# Reading a minibinder interface on an archaeal PadR regulator

The binder covers a mostly helical surface of an archaeal PadR family transcriptional regulator. This surface mixes leucine, isoleucine and methionine side chains with histidines and charged residues, and takes in parts of two loops.

Target sequence: MLEEKRRGGMRFVILDILRDEELHGYGIAEKIEKIYGIEKPSSGLIYPILSKLKDEGLVEVCRRGDRDKKIYHITEKGLRYLEEHREELNDVKNILHNLGEFHRLGGHELMDTMHYLLKQMDEMSDEKKRRISEAIKEFTKKLRFIIDFSDINE

Starting binder, 63 residues with two helices facing the target: MKKKDLSHLRELFREVYDHALKKYLKLEEEKKYSGNKEEIEEEMKKAFRQIMEALLVLKILEQ

Nothing here rests on binding measurements: the structures and every outcome are predictions. Mutations are always in the binder, and each variant is made from and compared with the template, meaning the best design so far.

## 1. L9M and E41D

L9M with E41D scores below the starting design. In helix 1, Met9 keeps the leucine's contacts with target Asp91, Val92 and Ile95. In helix 2, Asp41 gains a salt bridge to target Lys119, while binder His8 loses packing against target Gly9. The new charge pair is not enough to make this a predicted gain.

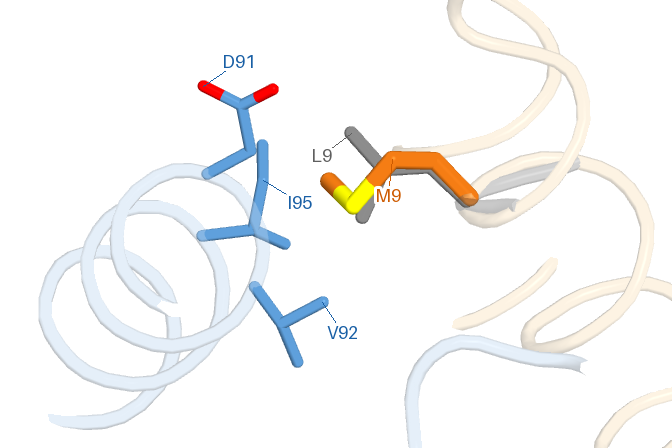
L9M beside target Asp91, Val92 and Ile95, with the old side chain gray, the new one orange and target residues blue. Here and below, any dashes link polar atoms that lie close in one sampled model; only those that persist from model to model count as bonds in the text.

## 2. L6Y, K45G and F48M

L6Y, K45G and F48M together are predicted to impair binding. Loop position 6 still only grazes the target. In helix 2, Gly45 gives up the lysine's contact with target Asp112, and Met48 keeps target His115 but loses Leu118. Thinner packing and glycine's poor helix propensity could both contribute.

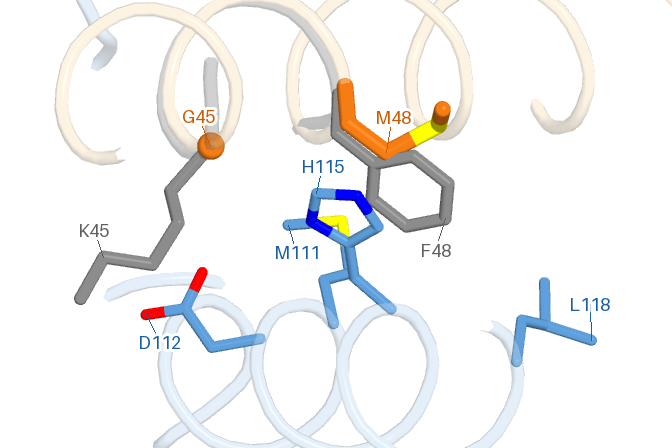
F48M and K45G near target Met111, Asp112, His115 and Leu118.

## 3. H8Q, E15Q and E53S

With H8Q, E15Q and E53S, the binder is less likely to bind, by the model. In the template, His8 hydrogen-bonds backbone to backbone with target Gly9, Glu15 lies against target Leu45, and Glu53 hydrogen-bonds to target His103. The variant cannot be placed reliably, so its contacts offer no explanation.

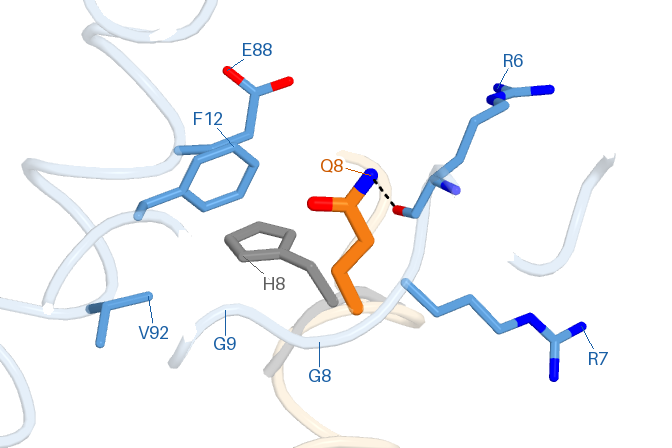
H8Q near target Gly9, Phe12, Glu88 and Val92.

## 4. L12R and E53R

L12R plus E53R gives a large predicted loss, and no dependable binding geometry emerges. Leu12 normally rests on target Gly9 and Met10, and Glu53 on target Leu99, His103 and Met111. Long, positive side chains may be hard to accommodate in these largely nonpolar surroundings.

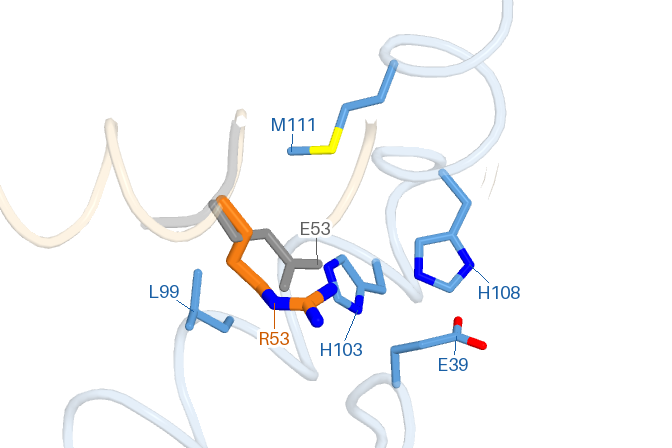
E53R, with the variant overlaid on the template's pose, near target Leu99, His103 and Met111.

## 5. L12M and I60M

L12M with I60M scores above the template and replaces it. Met12 keeps target Gly9 and Met10 and adds Gly8, Val92 and Leu96. In helix 2, Met60 reaches target Ile95, where isoleucine had no stable contact. Methionine's flexible, unbranched chain plausibly reaches more nonpolar surface, though either mutation could account for the gain.

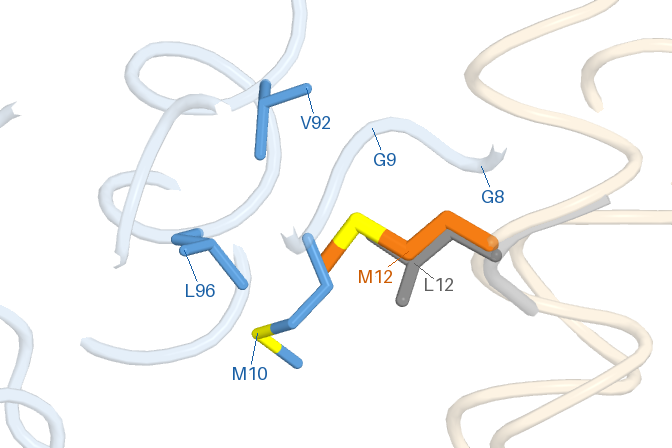
L12M among target Gly8, Gly9, Met10, Val92 and Leu96.

## 6. E15V and E53M

The E15V, E53M variant scores below the new template. Val15 only brushes target Leu45, which glutamate rests against. Met53 keeps target Leu99 but loses Met111 and the hydrogen bond to His103. The missing polar partner for that histidine may be part of the cost.

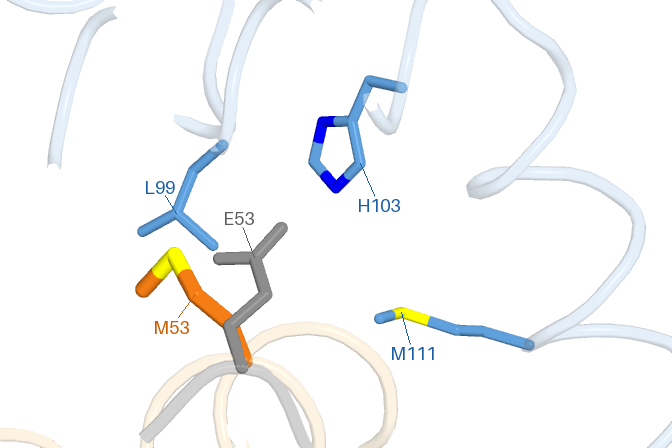
E53M beside target Leu99, His103 and Met111.

## 7. V16S, K31R and F48Q

V16S, K31R and F48Q are predicted to impair binding severely. Ser16 loses a faint contact with target Leu45, and Arg31 avoids the lysine's like-charge encounter with target Lys119. Gln48 keeps target His115 but loses Leu118, while binder Tyr24 loses its hydrogen bond to His115. Glutamine is probably a poor substitute for a nonpolar ring here.

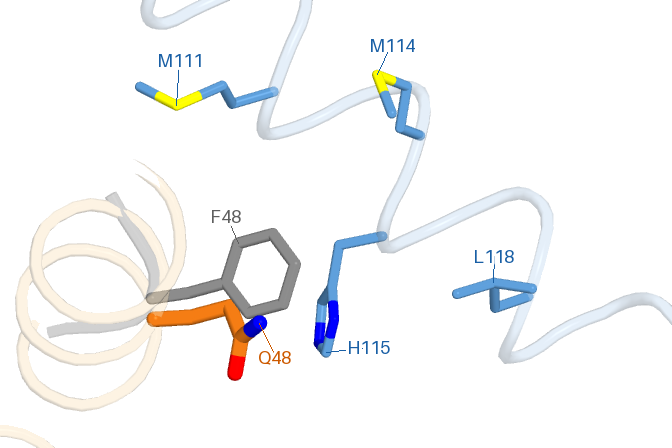
F48Q facing target Met111, Met114, His115 and Leu118.

## 8. F13Y and F48Y

F13Y with F48Y scores far below the template. Phe13, in helix 1, normally covers target Ile95 and Leu99, while Phe48 meets target His115 and Leu118. Each mutation adds only a hydroxyl, yet the model finds no trustworthy placement. Crowding or burial of an unpaired hydroxyl at either site is a possible cause.

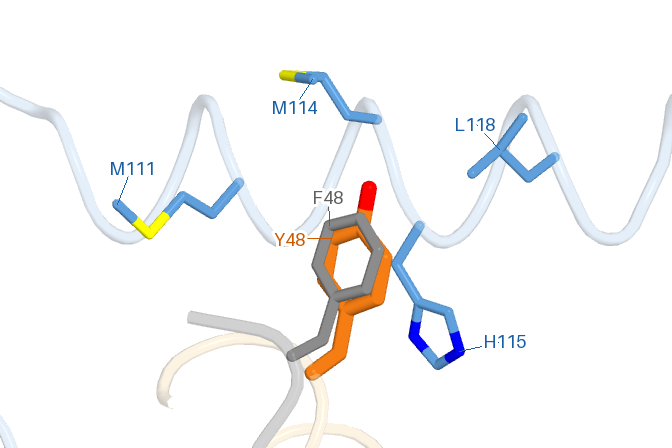
F48Y beside target Met111, Met114, His115 and Leu118.

## 9. H19I and K45Y

H19I and K45Y bring a predicted loss. In helix 1, Ile19 keeps target Leu45 but loses Gly44. Tyr45 adds target His115 to the existing Asp112 contact, while binder Met12 slips off target Leu96. These contacts do not clearly identify a cause.

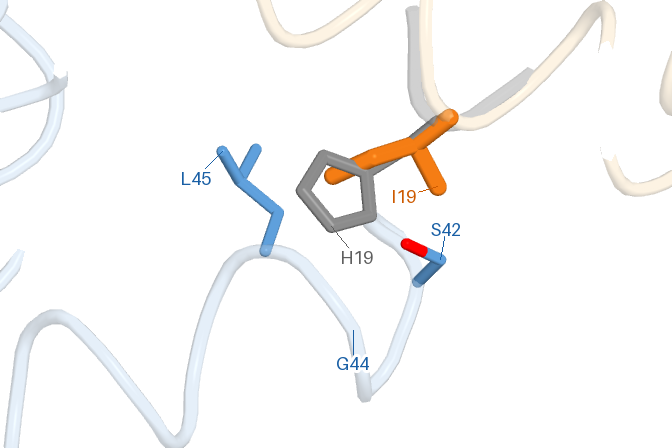
H19I near target Ser42, Gly44 and Leu45.

## 10. K45H and R49V

Combining K45H and R49V makes binding less likely, by the model. His45 trades target Asp112 for a hydrogen bond to His115. Val49, in helix 2, still touches target His108 and Met111 but cannot form arginine's salt bridges to target Glu39 and Asp112. Leaving those acids unpaired is a likely cost.

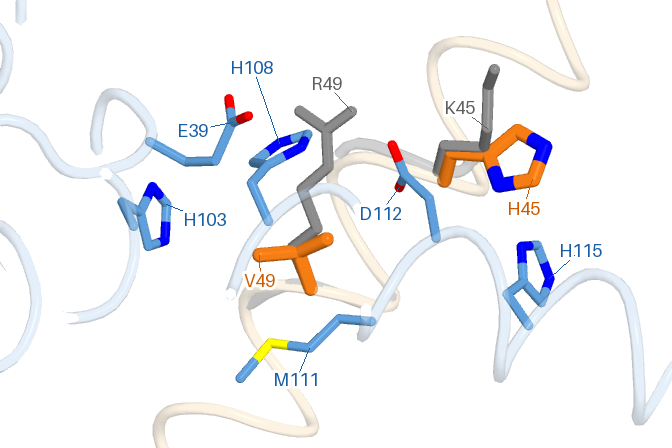
R49V and K45H near target Glu39, His108, Met111, Asp112 and His115.

## 11. L9Q and M52S

L9Q plus M52S is predicted to impair binding. Gln9 holds on to target Ile95 but loses Asp91 and Val92, and neighboring binder His8 also loses Asp91. Ser52, in helix 2, still touches target Met111. Both mutations put polar groups against nonpolar surface, which probably suits it less well.

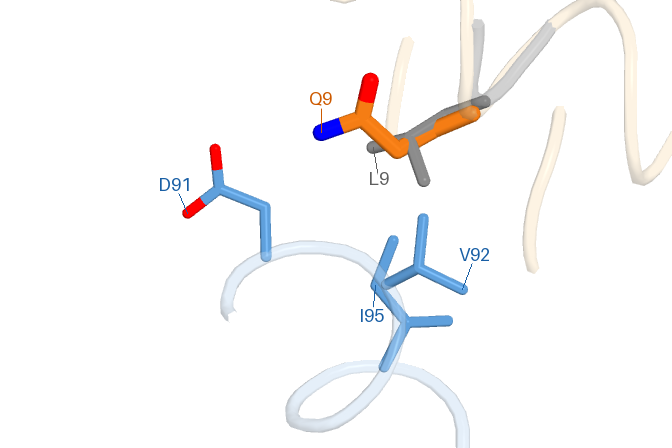
L9Q beside target Asp91, Val92 and Ile95.

## 12. H8V and K31L

H8V with K31L scores about level with the template, which stays. Val8 loses the hydrogen bond to target Asp91 but keeps the backbone bond to target Gly9, which needs no particular side chain. Leu31 removes a positive charge near target Lys119. The effects may be small, or may cancel.

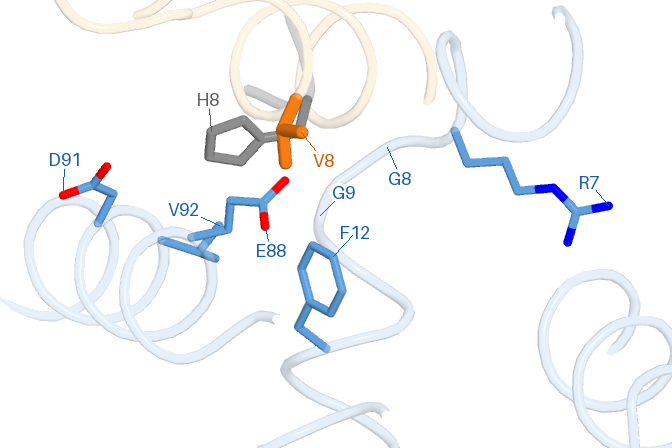
H8V near target Gly9, Phe12, Glu88 and Asp91.

## 13. E53S and L56M

E53S and L56M are predicted to improve binding, and both enter the template. Ser53 drops target Met111 but keeps Leu99 and the hydrogen bond to His103. Further along helix 2, Met56 reaches target Phe102, where leucine merely grazed Met111. Methionine against an aromatic ring is a common favorable pairing. E53S also appears in the lower-scoring variant 3, so serine is no guarantee of a gain.

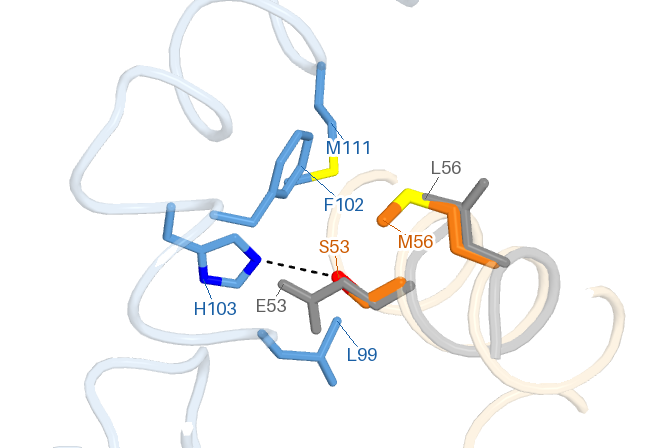
E53S and L56M beside target Leu99, Phe102, His103 and Met111.

## 14. R14K, V16I and K22E

R14K, V16I and K22E leave predicted binding essentially unchanged and are not kept. Helix 1 positions 14 and 22 make no lasting target contact before or after. Ile16 picks up target Met10 while binder Glu11 loses target Gly8, perhaps an even exchange.

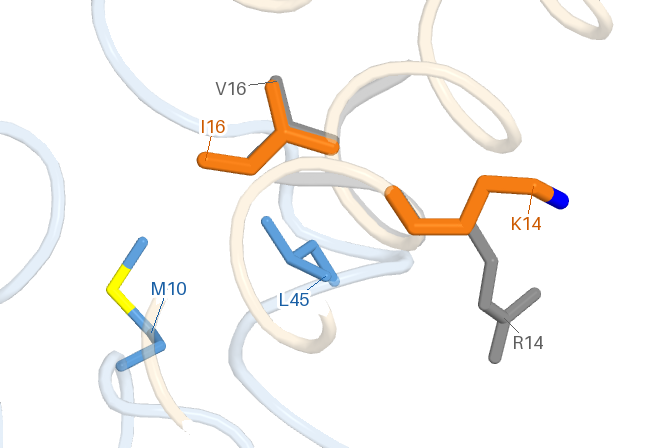
V16I and R14K, with target Met10 and Leu45.

## 15. F48H and V57F

A large predicted loss follows F48H and V57F. Phe48 spans target Met111, Met114, His115 and Leu118, whereas the more polar His48 retains only His115. Phe57, in helix 2, keeps valine's partners, target Ile95 and Leu99, but its bulk may displace helix 1: binder Met12 loses target Leu96, and binder Phe13 loses Leu99.

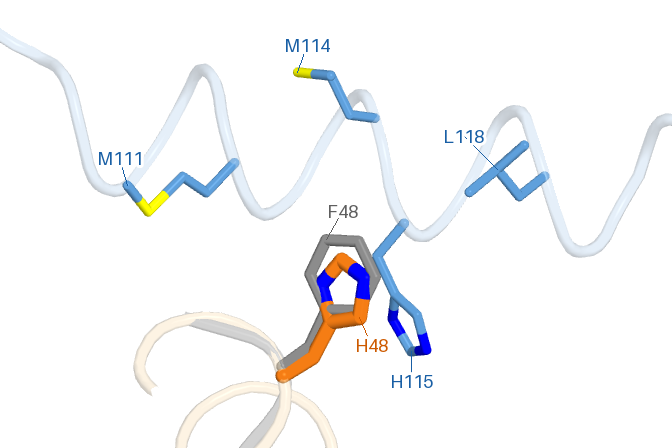
F48H facing target Met111, Met114, His115 and Leu118.

## 16. L9M and E41R

L9M paired with E41R scores below the template. Met9 again keeps leucine's partners. Charge reversal at position 41 removes the salt bridge that the template's glutamate now makes to target Lys119. That may hurt, but variant 1 has such a bridge and also scores lower, so the shared L9M remains a suspect.

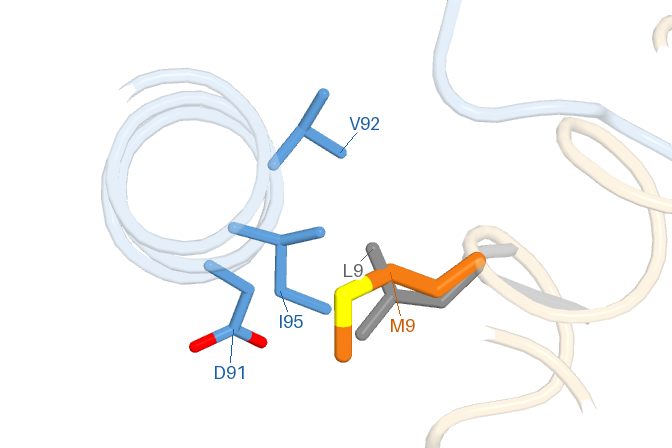
L9M against target Asp91, Val92 and Ile95.

## 17. L6H, H19D and K23R

With L6H, H19D and K23R, the binder is more likely to bind, by the model, and becomes the template. His6 has no stable target contact. Asp19 swaps a hydrogen bond to the backbone of target Gly44 for one to Ser42, keeping Leu45. One helical turn away, Arg23 also reaches Ser42, where lysine made no lasting contact. A better polar match to this target loop may explain the gain.

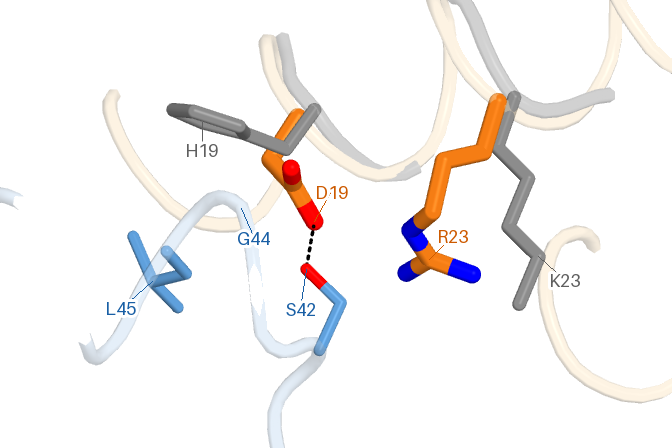
H19D and K23R near target Ser42, Gly44 and Leu45.

## 18. M12F, M52S and V57A

M12F, M52S and V57A together score far below the template. Phe12 keeps most of methionine's partners but loses target Gly8, and binder His8 loses target Asp91. Ser52 still touches target Met111, while Ala57 scarcely reaches target Ile95 and Leu99. A rigid ring in one place and smaller side chains in the others probably spoil the fit.

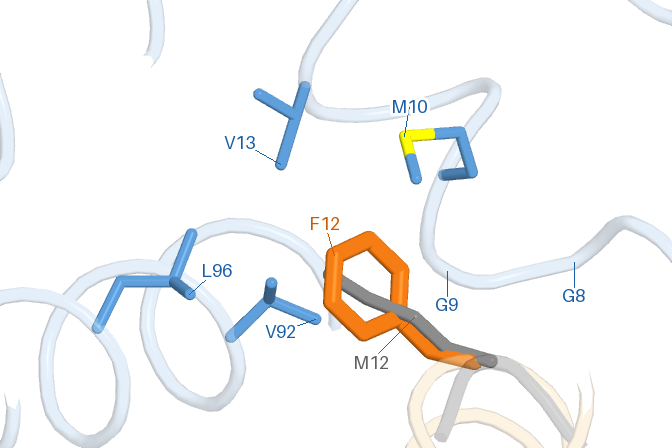
M12F among target Gly8, Gly9, Met10, Val92 and Leu96.

## 19. E11M, R23A and R49V

E11M, R23A and R49V produce a large predicted loss. Met11, in helix 1, keeps target Arg6, Arg7 and Gly8 but removes a negative charge beside those arginines. Ala23 loses target Ser42. Val49 forfeits the salt bridges to target Glu39 and Asp112 and a hydrogen bond to His108. As in variant 10, lost charge pairing is a plausible cause.

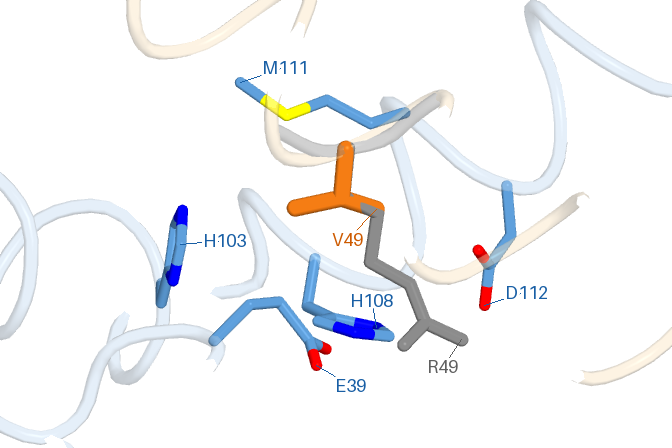
R49V near target Glu39, His108, Met111 and Asp112.

## What this target wants

The best design is variant 17, which scores far above the start and has a confidently predicted interface. It carries L6H, L12M, H19D, K23R, E53S, L56M and I60M, although Met60's contact with target Ile95 does not persist.

Final sequence: MKKKDHSHLREMFREVYDDALKRYLKLEEEKKYSGNKEEIEEEMKKAFRQIMSALMVLKMLEQ

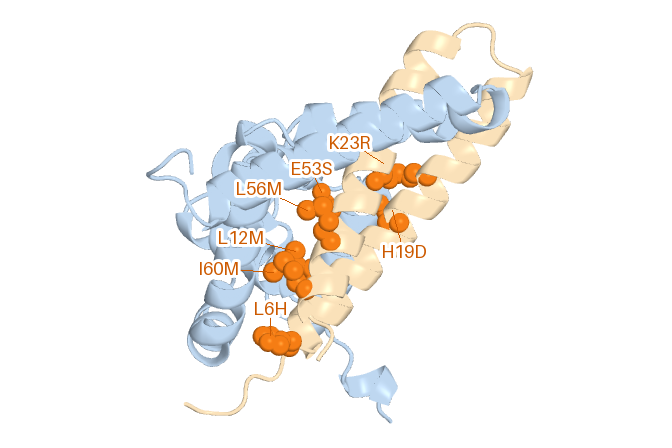
The final complex, target pale blue and binder pale orange, with side chains that differ from the start as orange spheres.

Every variant changes several residues, so preferences at single positions are inferences.

The predictions favor a closely fitted nonpolar core. Binder Leu9, Met12, Phe13 and Val57 share the target patch formed by Val92, Ile95, Leu96 and Leu99. Binder Met56 meets target Phe102, and Met52 meets target Met111. Binder Phe48 covers target Met111, His115 and Leu118, and every variant replacing it scores lower.

Around that core, they favor matched polar groups: binder Arg49 between target Glu39 and Asp112, a hydrogen-bonding side chain such as serine at 53 for target His103, and binder Asp19 and Arg23 beside target Ser42. Binder positions 14 and 22 appear tolerant.

The predictions argue against polar replacements in the core, arginine at 12 and 53 together, a much larger or smaller side chain at 57, and removing the positive charge at 49.